Scientist: How does a binder grip a site that mixes exposed hydrophobic side chains on helices with acidic residues and bare glycine backbone? The target is a BON domain-containing protein from an Armatimonadota bacterium, and the binder is a nanobody, numbered sequentially along its chain.

Target: MGSWEDACLEAAVRQSLERDPNMAGSHIQIEVEAGRVCLRGFVRSTRQRERAFSVARNFGGTEGVEGDLLLTP

Starting nanobody: QVQLQESGGGLVQPGGSLRLSCAASGLTSSFTFLSWYRQAPGKERELVATTARNADFTQYADSVKGRFTISRDNAKNTVSLQMNSLKPEDTAVYYCNLSELRRGEYYHYWGQGTQVTVSS

The predicted pose of the binder on its target:
């Protein structure tokens, strides 16, 4: 029951990040498992890191989003 | 508390069109998926189309791409399925599904189904 919802949630998060001009230059991988969203990869600034998690939390809520986004100079 | 009401099924000739509608009530602010599934006799229920209420996203089963279009009206909390170029293999009971994502878990609700029959 969850695999298509996970795929849908992943695509929704990806689309939101890809359409956000403030996220230009970031390289974020999105993994979703049973409704939990994990962000991994690289961002250009702490502002981008905060923005990426904020976008994902709009879908999965504070407790439904985790991950590690590293700054790349 | 969540309630789903489906309409729009019926009998149609091959090549014809039908539009299904599903009205949802009792929703929260949670991220919500609105989907159509179908089940033919003797087969498992399968996903046909899905959309997110809170984002611009759609996905379709390969067997219906290009023929079916899912749409939503957030002001009315409805989701519709426009079915064009219908084939006999589209004959099934079509179910509206609502899936709410809350605290990292999906909560599912189902309508009672509406019969679609495509026959000469």
């Amino acid at each position: 029951m969850g695999s298509w919802e996970d795929a849908c949630l992943e695509a929704a998060v990806r689309q939101s990040l890809e359409r956000d001009p403030n996220m230009a230059g970031s390289h974020i991988q999105i993994e979703v498992e049973a409704g939990r969203v994990c962000l991994r990869g690289f961002v250009r600034s702490t502002r981008q890191r905060e923005r990426a998690f904020s976008v994902a939390r709009n879908f999965g809520g504070t407790e439904g989003v985790e991950g590690d986004l590293l700054l790349t100079p | 508390q969540v309630q789903l009401q489906e309409s729009g099924g019926g009998l149609v000739q091959p090549g014809g069109s039908l539009r299904l509608s599903c009205a949802a009530s009792g929703l929260t602010s949670s991220f919500t998926f609105l989907s159509w599934y179908r089940q033919a006799p003797g087969k498992e229920r399968e996903l046909v189309a899905t959309t997110a209420r809170n984002a611009d996203f759609t996905q379709y089963a390969d067997s219906v791409k290009g023929r079916f279009t899912i749409s939503r009206d957030n002001a009315k909390n409805t989701v519709s399925l426009q079915m064009n170029s219908l084939k006999p293999e589209d004959t099934a009971v079509y179910y509206c599904n609502l899936s709410e994502l809350r605290r990292g878990e999906y909560y599912h609700y189902w309508g009672q189904g509406t019969q679609v029959t495509v026959s000469s």

Colleague: It has to cover nonpolar surface while satisfying the polar groups it buries. Initially, nanobody framework residues surround target Trp4, CDR1 and CDR2 lie against the helices, and CDR3 reaches target Glu5, Asp6 and the glycine loops. All structures and outcomes here are computed predictions, with nothing measured in an assay.

Scientist: What does the first round, Asn54Val/Glu100Lys, do?

Colleague: Predicted binding is about unchanged, so the starting design remains the baseline. In CDR2, Val54 rests against target Asn58 and Phe59, where asparagine only grazed Phe59. Nanobody Thr32 and Arg53 gain hydrogen bonds to target backbone, but Phe31 loses its packing, perhaps cancelling the gain. Position 100, in CDR3, makes no lasting contact either way.

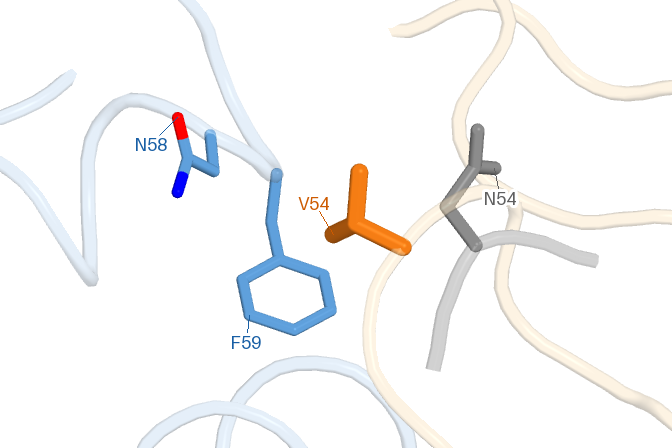
Asn54Val beside target Asn58 and Phe59, with the old side chain gray, the new one orange and target residues blue. Here and below, any dashes link polar atoms that lie close in one sampled model; some don't hold up in repeat predictions, and the text doesn't count them.

Scientist: And Phe57Thr/Leu101Ile/Gly104Gln?

Colleague: That is a poorer predicted binder, with no reliable placement on the target. Phe57 in CDR2 had covered target Cys8 and Ala11, while Leu101 in CDR3 lay against target Leu9, Gly35 and Gly60. Lost nonpolar coverage is a plausible cause, though Gln104 could contribute.

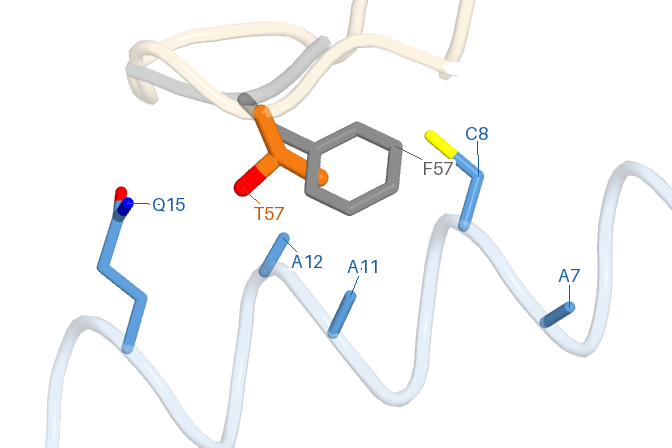
Phe57Thr with target Cys8, Ala11, Ala12 and Gln15.

Scientist: What about Asn54Val/Arg103Ser?

Colleague: Predicted binding stays level, and neither mutation is kept. Val54 again meets target Phe59. In CDR3, Arg103 only brushed target Glu63, so serine has no steady salt bridge to give up.

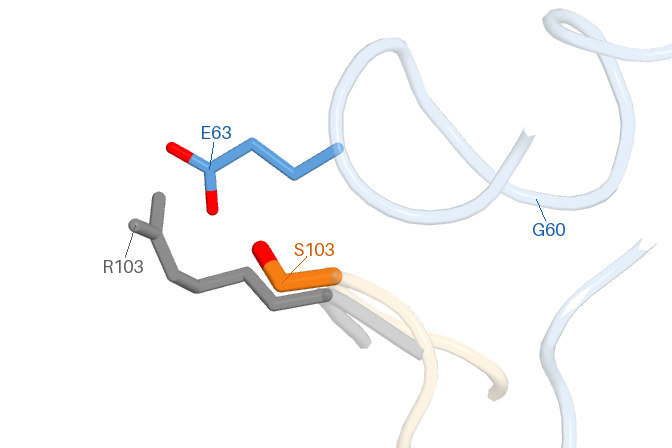
Arg103Ser near target Gly60 and Glu63.

Scientist: How does Asn97Ser/Ser99Thr/Tyr106Lys in CDR3 fare?

Colleague: It is predicted to impair binding, and the complex becomes uncertain. Asn97 had no stable contact, Ser99 hydrogen-bonded to target Glu5, and Tyr106 both packed and hydrogen-bonded around target Asp6 and Gly35. Any of the three could be responsible.

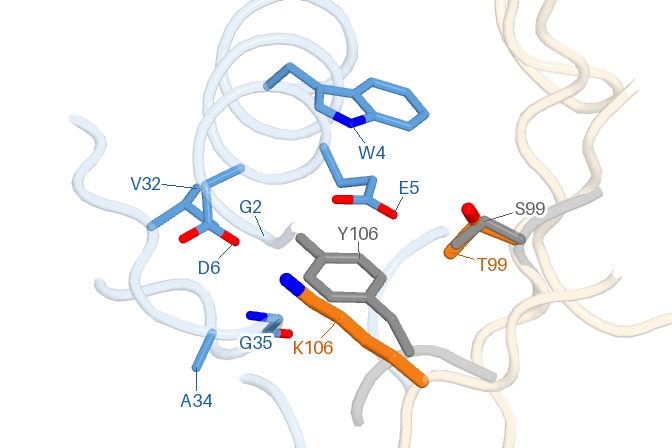
Tyr106Lys and Ser99Thr laid onto the earlier design's pose, near target Glu5, Asp6 and Gly35.

Scientist: And Ser99Gly/Gly104Phe/Tyr106Trp?

Colleague: This is a poorer predicted binder, without a dependable pose. Glycine removes the hydroxyl that bonded to target Glu5, tryptophan lacks tyrosine's hydroxyl for target Asp6, and phenylalanine adds bulk beside the target's loops. Lost polar contacts or crowding might explain it.

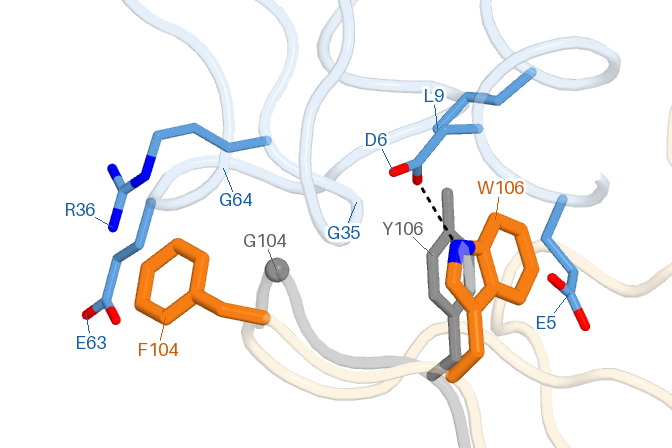
Tyr106Trp and Gly104Phe with target Glu5, Asp6, Gly35 and Arg36.

Scientist: What happens with Asn54Val/Ser99Thr/Arg103Ser?

Colleague: It is predicted to improve binding and becomes the baseline. Val54 packs against target Asn58 and Phe59, and nanobody Thr32 and Arg53 bond to their backbone. Only Ser99Thr separates this from the neutral third round, so threonine helps in this combination. Yet it loses the bond to target Glu5, and the contacts leave its benefit unexplained.

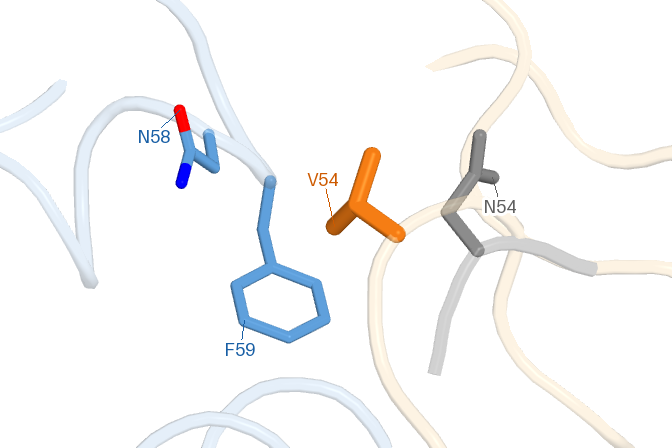
Asn54Val against target Asn58 and Phe59.

Scientist: From there, Thr50Ala/Tyr106Ile?

Colleague: The pair is predicted to impair binding, and no trustworthy pose emerges. Thr50 in CDR2 only skimmed target Cys8, whereas Tyr106 hydrogen-bonded around target Glu5 and Asp6. I suspect isoleucine, whose side chain offers those acids nothing polar.

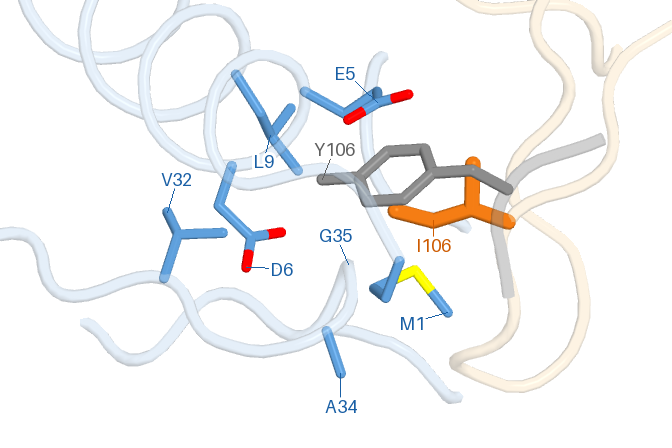
Tyr106Ile near target Glu5, Asp6 and Gly35.

Scientist: What about Ala52Ser/Gly104Asp?

Colleague: Predicted binding hardly moves, so the baseline stands. Ser52 in CDR2 grazes target Phe59 as alanine did. Asp104 gains a salt bridge to target Arg36 and a bond to Gly64's backbone, but sits near target Glu63, where repulsion may offset the attraction.

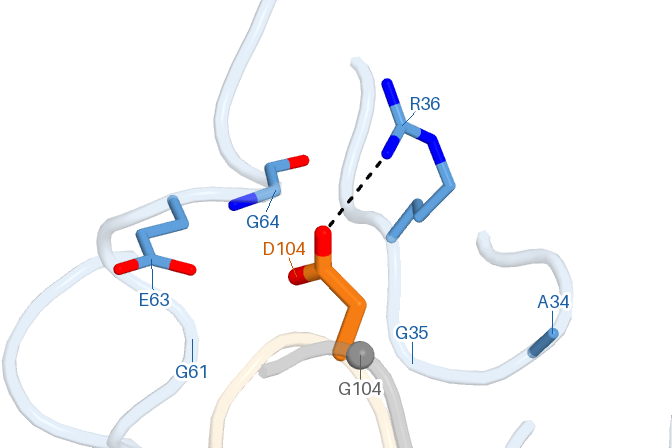
Gly104Asp with target Arg36, Glu63 and Gly64.

Scientist: And Phe57Trp/Leu101Tyr?

Colleague: The result is a poorer predicted binder with an unresolved pose. Phe57 had fitted against target Cys8, Ala11, Ala12 and Gln15, and Leu101 against target Gly35 and Gly60. Small residues let a partner approach closely, so larger rings may not fit.

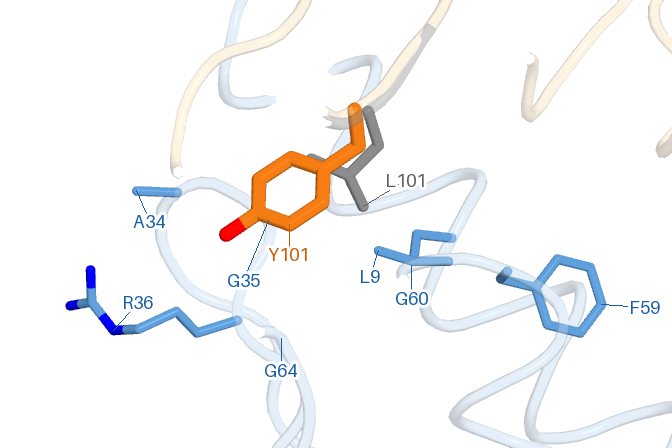
Leu101Tyr near target Leu9, Gly35 and Gly60.

Scientist: What does Ala55Ser/Glu100Lys give?

Colleague: A far better predicted binder, and the new baseline. In CDR2, Ser55 trades alanine's packing on target Phe59 for light contact with Gln15, Ser16 and Phe59. Nanobody Ala52 now packs against that ring, and Asp56 swaps a backbone bond to target Arg19 for a salt bridge. Lys100 has no steady partner, though reversing the charge might suit the acidic target. Neither mutation is isolated, and these shifts hardly explain so large a gain.

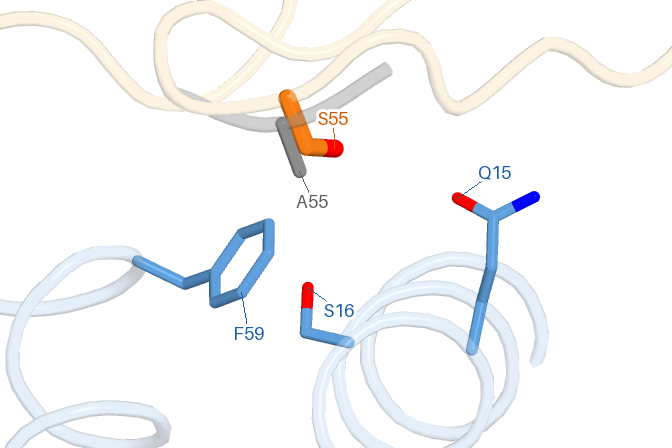
Ala55Ser beside target Gln15, Ser16 and Phe59.

Scientist: How about Phe33Leu/Leu101Asp?

Colleague: It is predicted to impair binding severely. Leu33 in CDR1 keeps phenylalanine's contacts with target Cys8 and Leu9 and adds Trp4 and Glu5. Asp101 keeps target Gly35 but loses Gly60, and nanobody Thr32 loses its backbone bond to target Phe59. Placing an unpaired charge where leucine packed is probably costly.

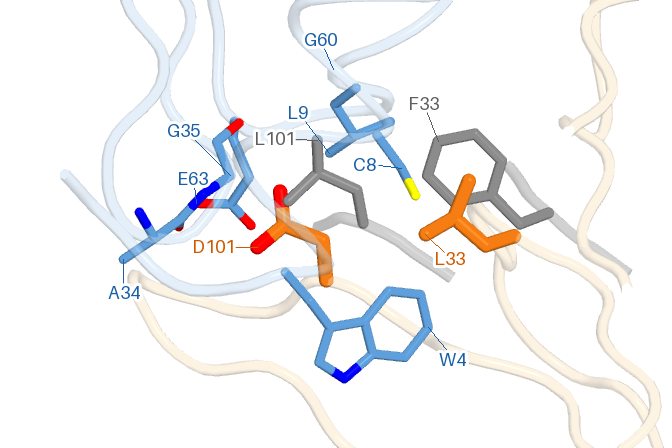
Phe33Leu and Leu101Asp with target Trp4, Cys8, Leu9, Gly35 and Gly60.

Scientist: And Ser103Thr/Tyr106Arg?

Colleague: That is a poorer predicted binder. Arg106 forms a salt bridge with target Asp6 but gives up tyrosine's packing on Glu5 and Gly35. Thr103 bonds to target Gly64's backbone, where serine bonded to Glu63. A charge pair evidently doesn't guarantee a predicted gain.

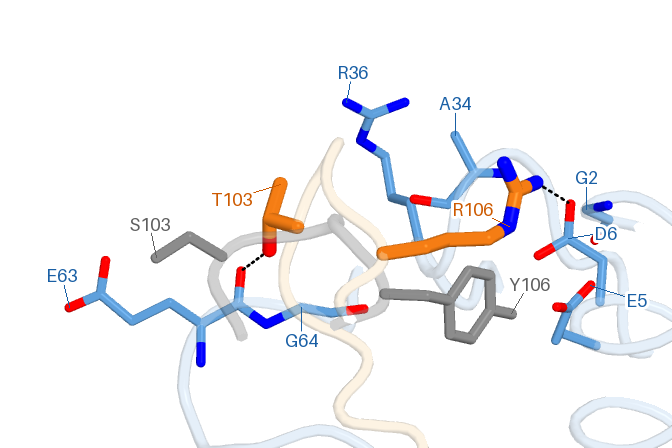
Tyr106Arg and Ser103Thr with target Glu5, Asp6, Glu63 and Gly64.

Scientist: What of Gln59Tyr/Arg102Leu?

Colleague: The pair is predicted to improve binding and is carried forward. Nanobody Tyr59, in CDR2, retains glutamine's contact with target Cys8 but leaves Trp4, which nanobody Phe33 and Thr50 now pack against. Better enclosure of that indole may help. Position 102 in CDR3 has no steady contact before or after, but could still contribute.

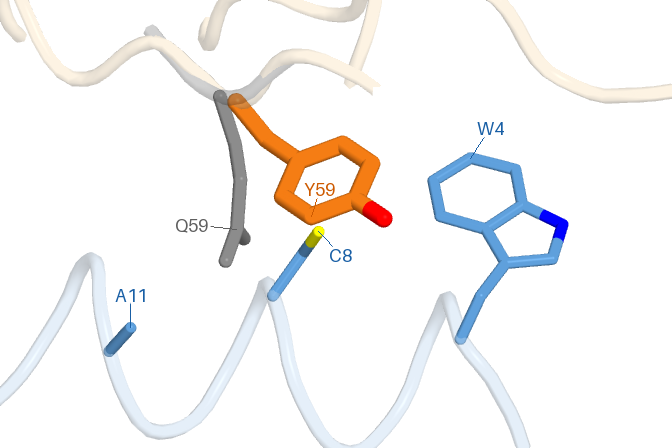
Gln59Tyr near target Trp4, Cys8 and Ala11.

Scientist: And Phe57Val/Tyr106Arg?

Colleague: This is a far poorer predicted binder, with no credible pose. It removes both the ring on the target helix around Ala11 and the ring beside target Asp6. Valine is hydrophobic, but probably too short to cover the same surface.

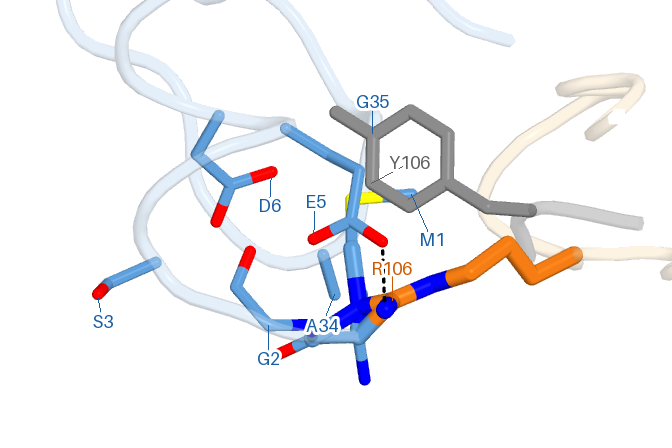
Tyr106Arg near target Glu5, Asp6 and Gly35.

Scientist: What about Ser55Lys/Phe57Ser/Gly104Leu?

Colleague: It is predicted to impair binding greatly, and the placement is again uncertain. Ser55 had come to rest on target Phe59, and Gly104 lay lightly by target Ala34 and Arg36, so both substitutions risk crowding. Ser57 also removes the helix-covering ring, a recurring suspect.

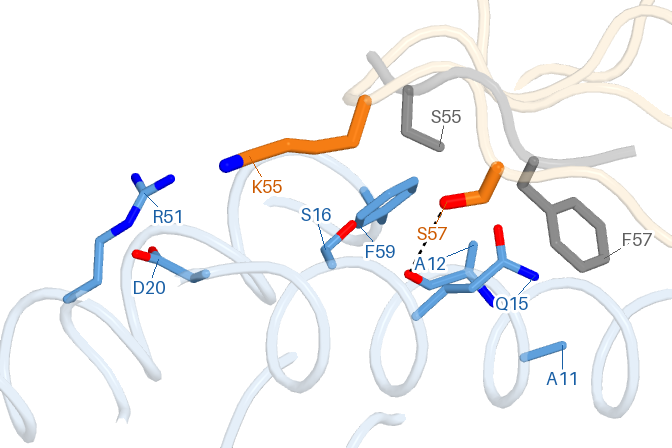
Phe57Ser and Ser55Lys with target Ala11, Ala12, Gln15 and Phe59.

Scientist: How does Phe33Trp/Thr50Phe fare?

Colleague: It is a much poorer predicted binder and lacks a convincing pose. Both original residues packed against target Trp4, with Phe33 also reaching Cys8 and Leu9. Enlarging them together may overfill the space the target's indole needs.

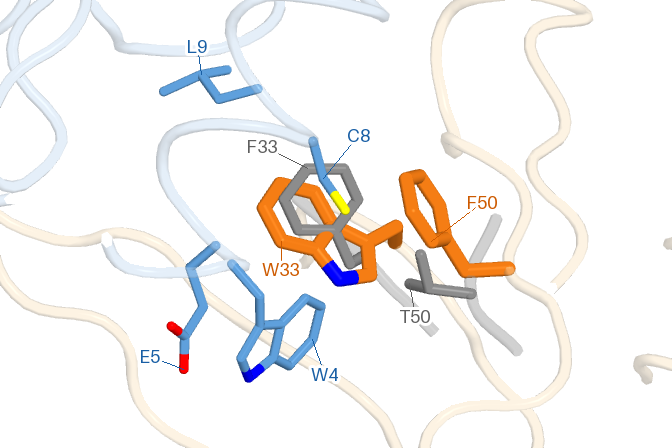
Phe33Trp and Thr50Phe around target Trp4, Cys8 and Leu9.

Scientist: And Phe31Val/Glu105Gly?

Colleague: This is a better predicted binder and takes over as the baseline. Phe31 in CDR1 no longer had a steady contact, and valine just brushes target Phe59. Gly105, like glutamate, only grazes target Ala34, but nanobody Leu101 gains packing on target Gly61, and Tyr106 on Ala34. Shedding bulk and negative charge may let CDR3 settle closer.

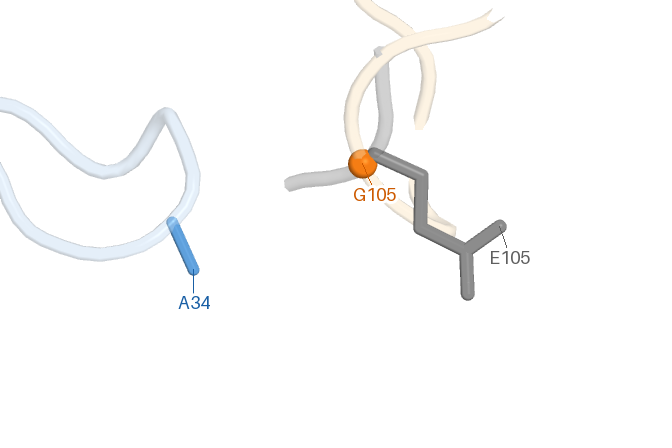
Glu105Gly beside target Ala34.

Scientist: What does Arg53Tyr/Tyr106Lys do?

Colleague: Predicted binding is essentially unchanged, and the pair is set aside. Tyr53 in CDR2 loses arginine's bond to target Asn58's backbone. Lys106 forms salt bridges with target Glu5 and Asp6 while keeping tyrosine's packing on Ala34 and Gly35. Combining polar contacts with packing may let it substitute in this setting.

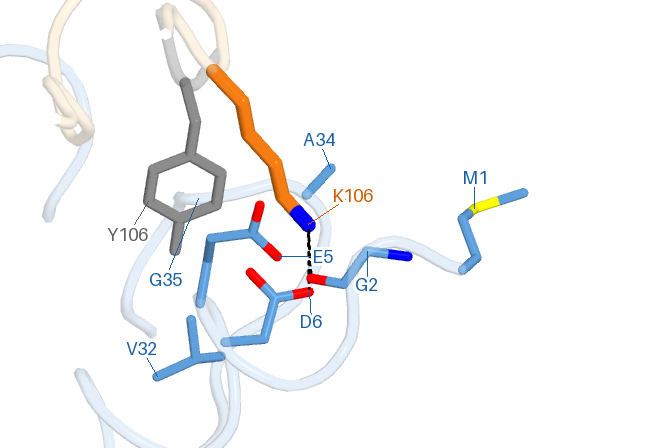
Tyr106Lys with target Glu5, Asp6, Ala34 and Gly35.

Scientist: And Ser35Ala/Leu101His/Tyr106Ile?

Colleague: These are predicted to impair binding sharply. Nanobody Ala35, in CDR1, loses serine's slight contact with target Trp4. His101 loses leucine's packing on target Gly60 and its backbone bond to Gly61. Ile106 still touches target Ala34 and Gly35 but abandons Glu5 and Asp6. The cost is plausibly shared.

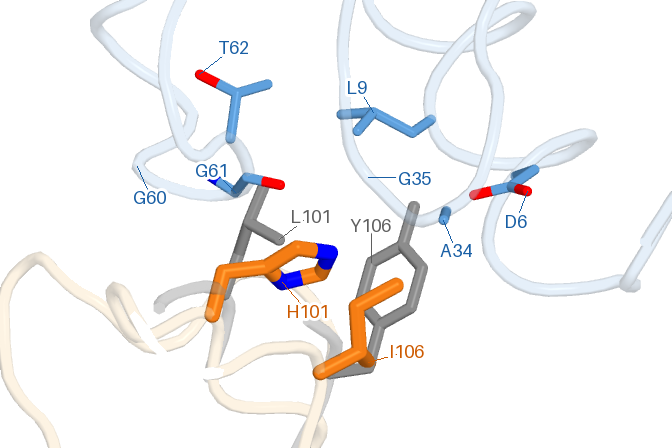
Tyr106Ile and Leu101His with target Asp6, Gly35, Gly60 and Gly61.

Scientist: Which design is best overall?

Colleague: The one carrying Phe31Val/Asn54Val/Ala55Ser/Gln59Tyr/Ser99Thr/Glu100Lys/Arg102Leu/Arg103Ser/Glu105Gly. It is a far better predicted binder than the start, with a confidently modelled interface.

Final nanobody: QVQLQESGGGLVQPGGSLRLSCAASGLTSSVTFLSWYRQAPGKERELVATTARVSDFTYYADSVKGRFTISRDNAKNTVSLQMNSLKPEDTAVYYCNLTKLLSGGYYHYWGQGTQVTVSS

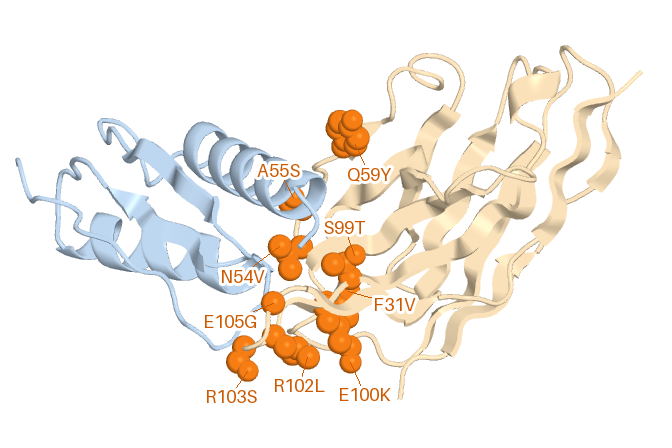
The final complex, with the target pale blue, the binder pale orange and side chains that differ from the start as orange spheres.

Scientist: So what does this target want from a binder?

Colleague: The predictions favor closely fitted nonpolar surfaces with polar partners at their edges. Nanobody Phe33, Tyr37, Leu47 and Thr50 enclose target Trp4, with Tyr37 supplying a hydrogen bond. Phe57 covers the helix from target Cys8 to Gln15. Small residues at nanobody positions 52, 54 and 55 meet target Phe59, while Thr32 and Arg53 bond to nearby target backbone and Asp56 pairs with target Arg19.

In CDR3, they favor leucine at 101 against the target's glycines, and a side chain at 106 that both packs and bonds to the acidic patch, most consistently tyrosine, with His108 bonding to target Glu5. Since the mutations come in groups, the cautions are inferences: avoid replacing Phe57 or Leu101, adding bulk around target Trp4, or leaving position 106 purely nonpolar.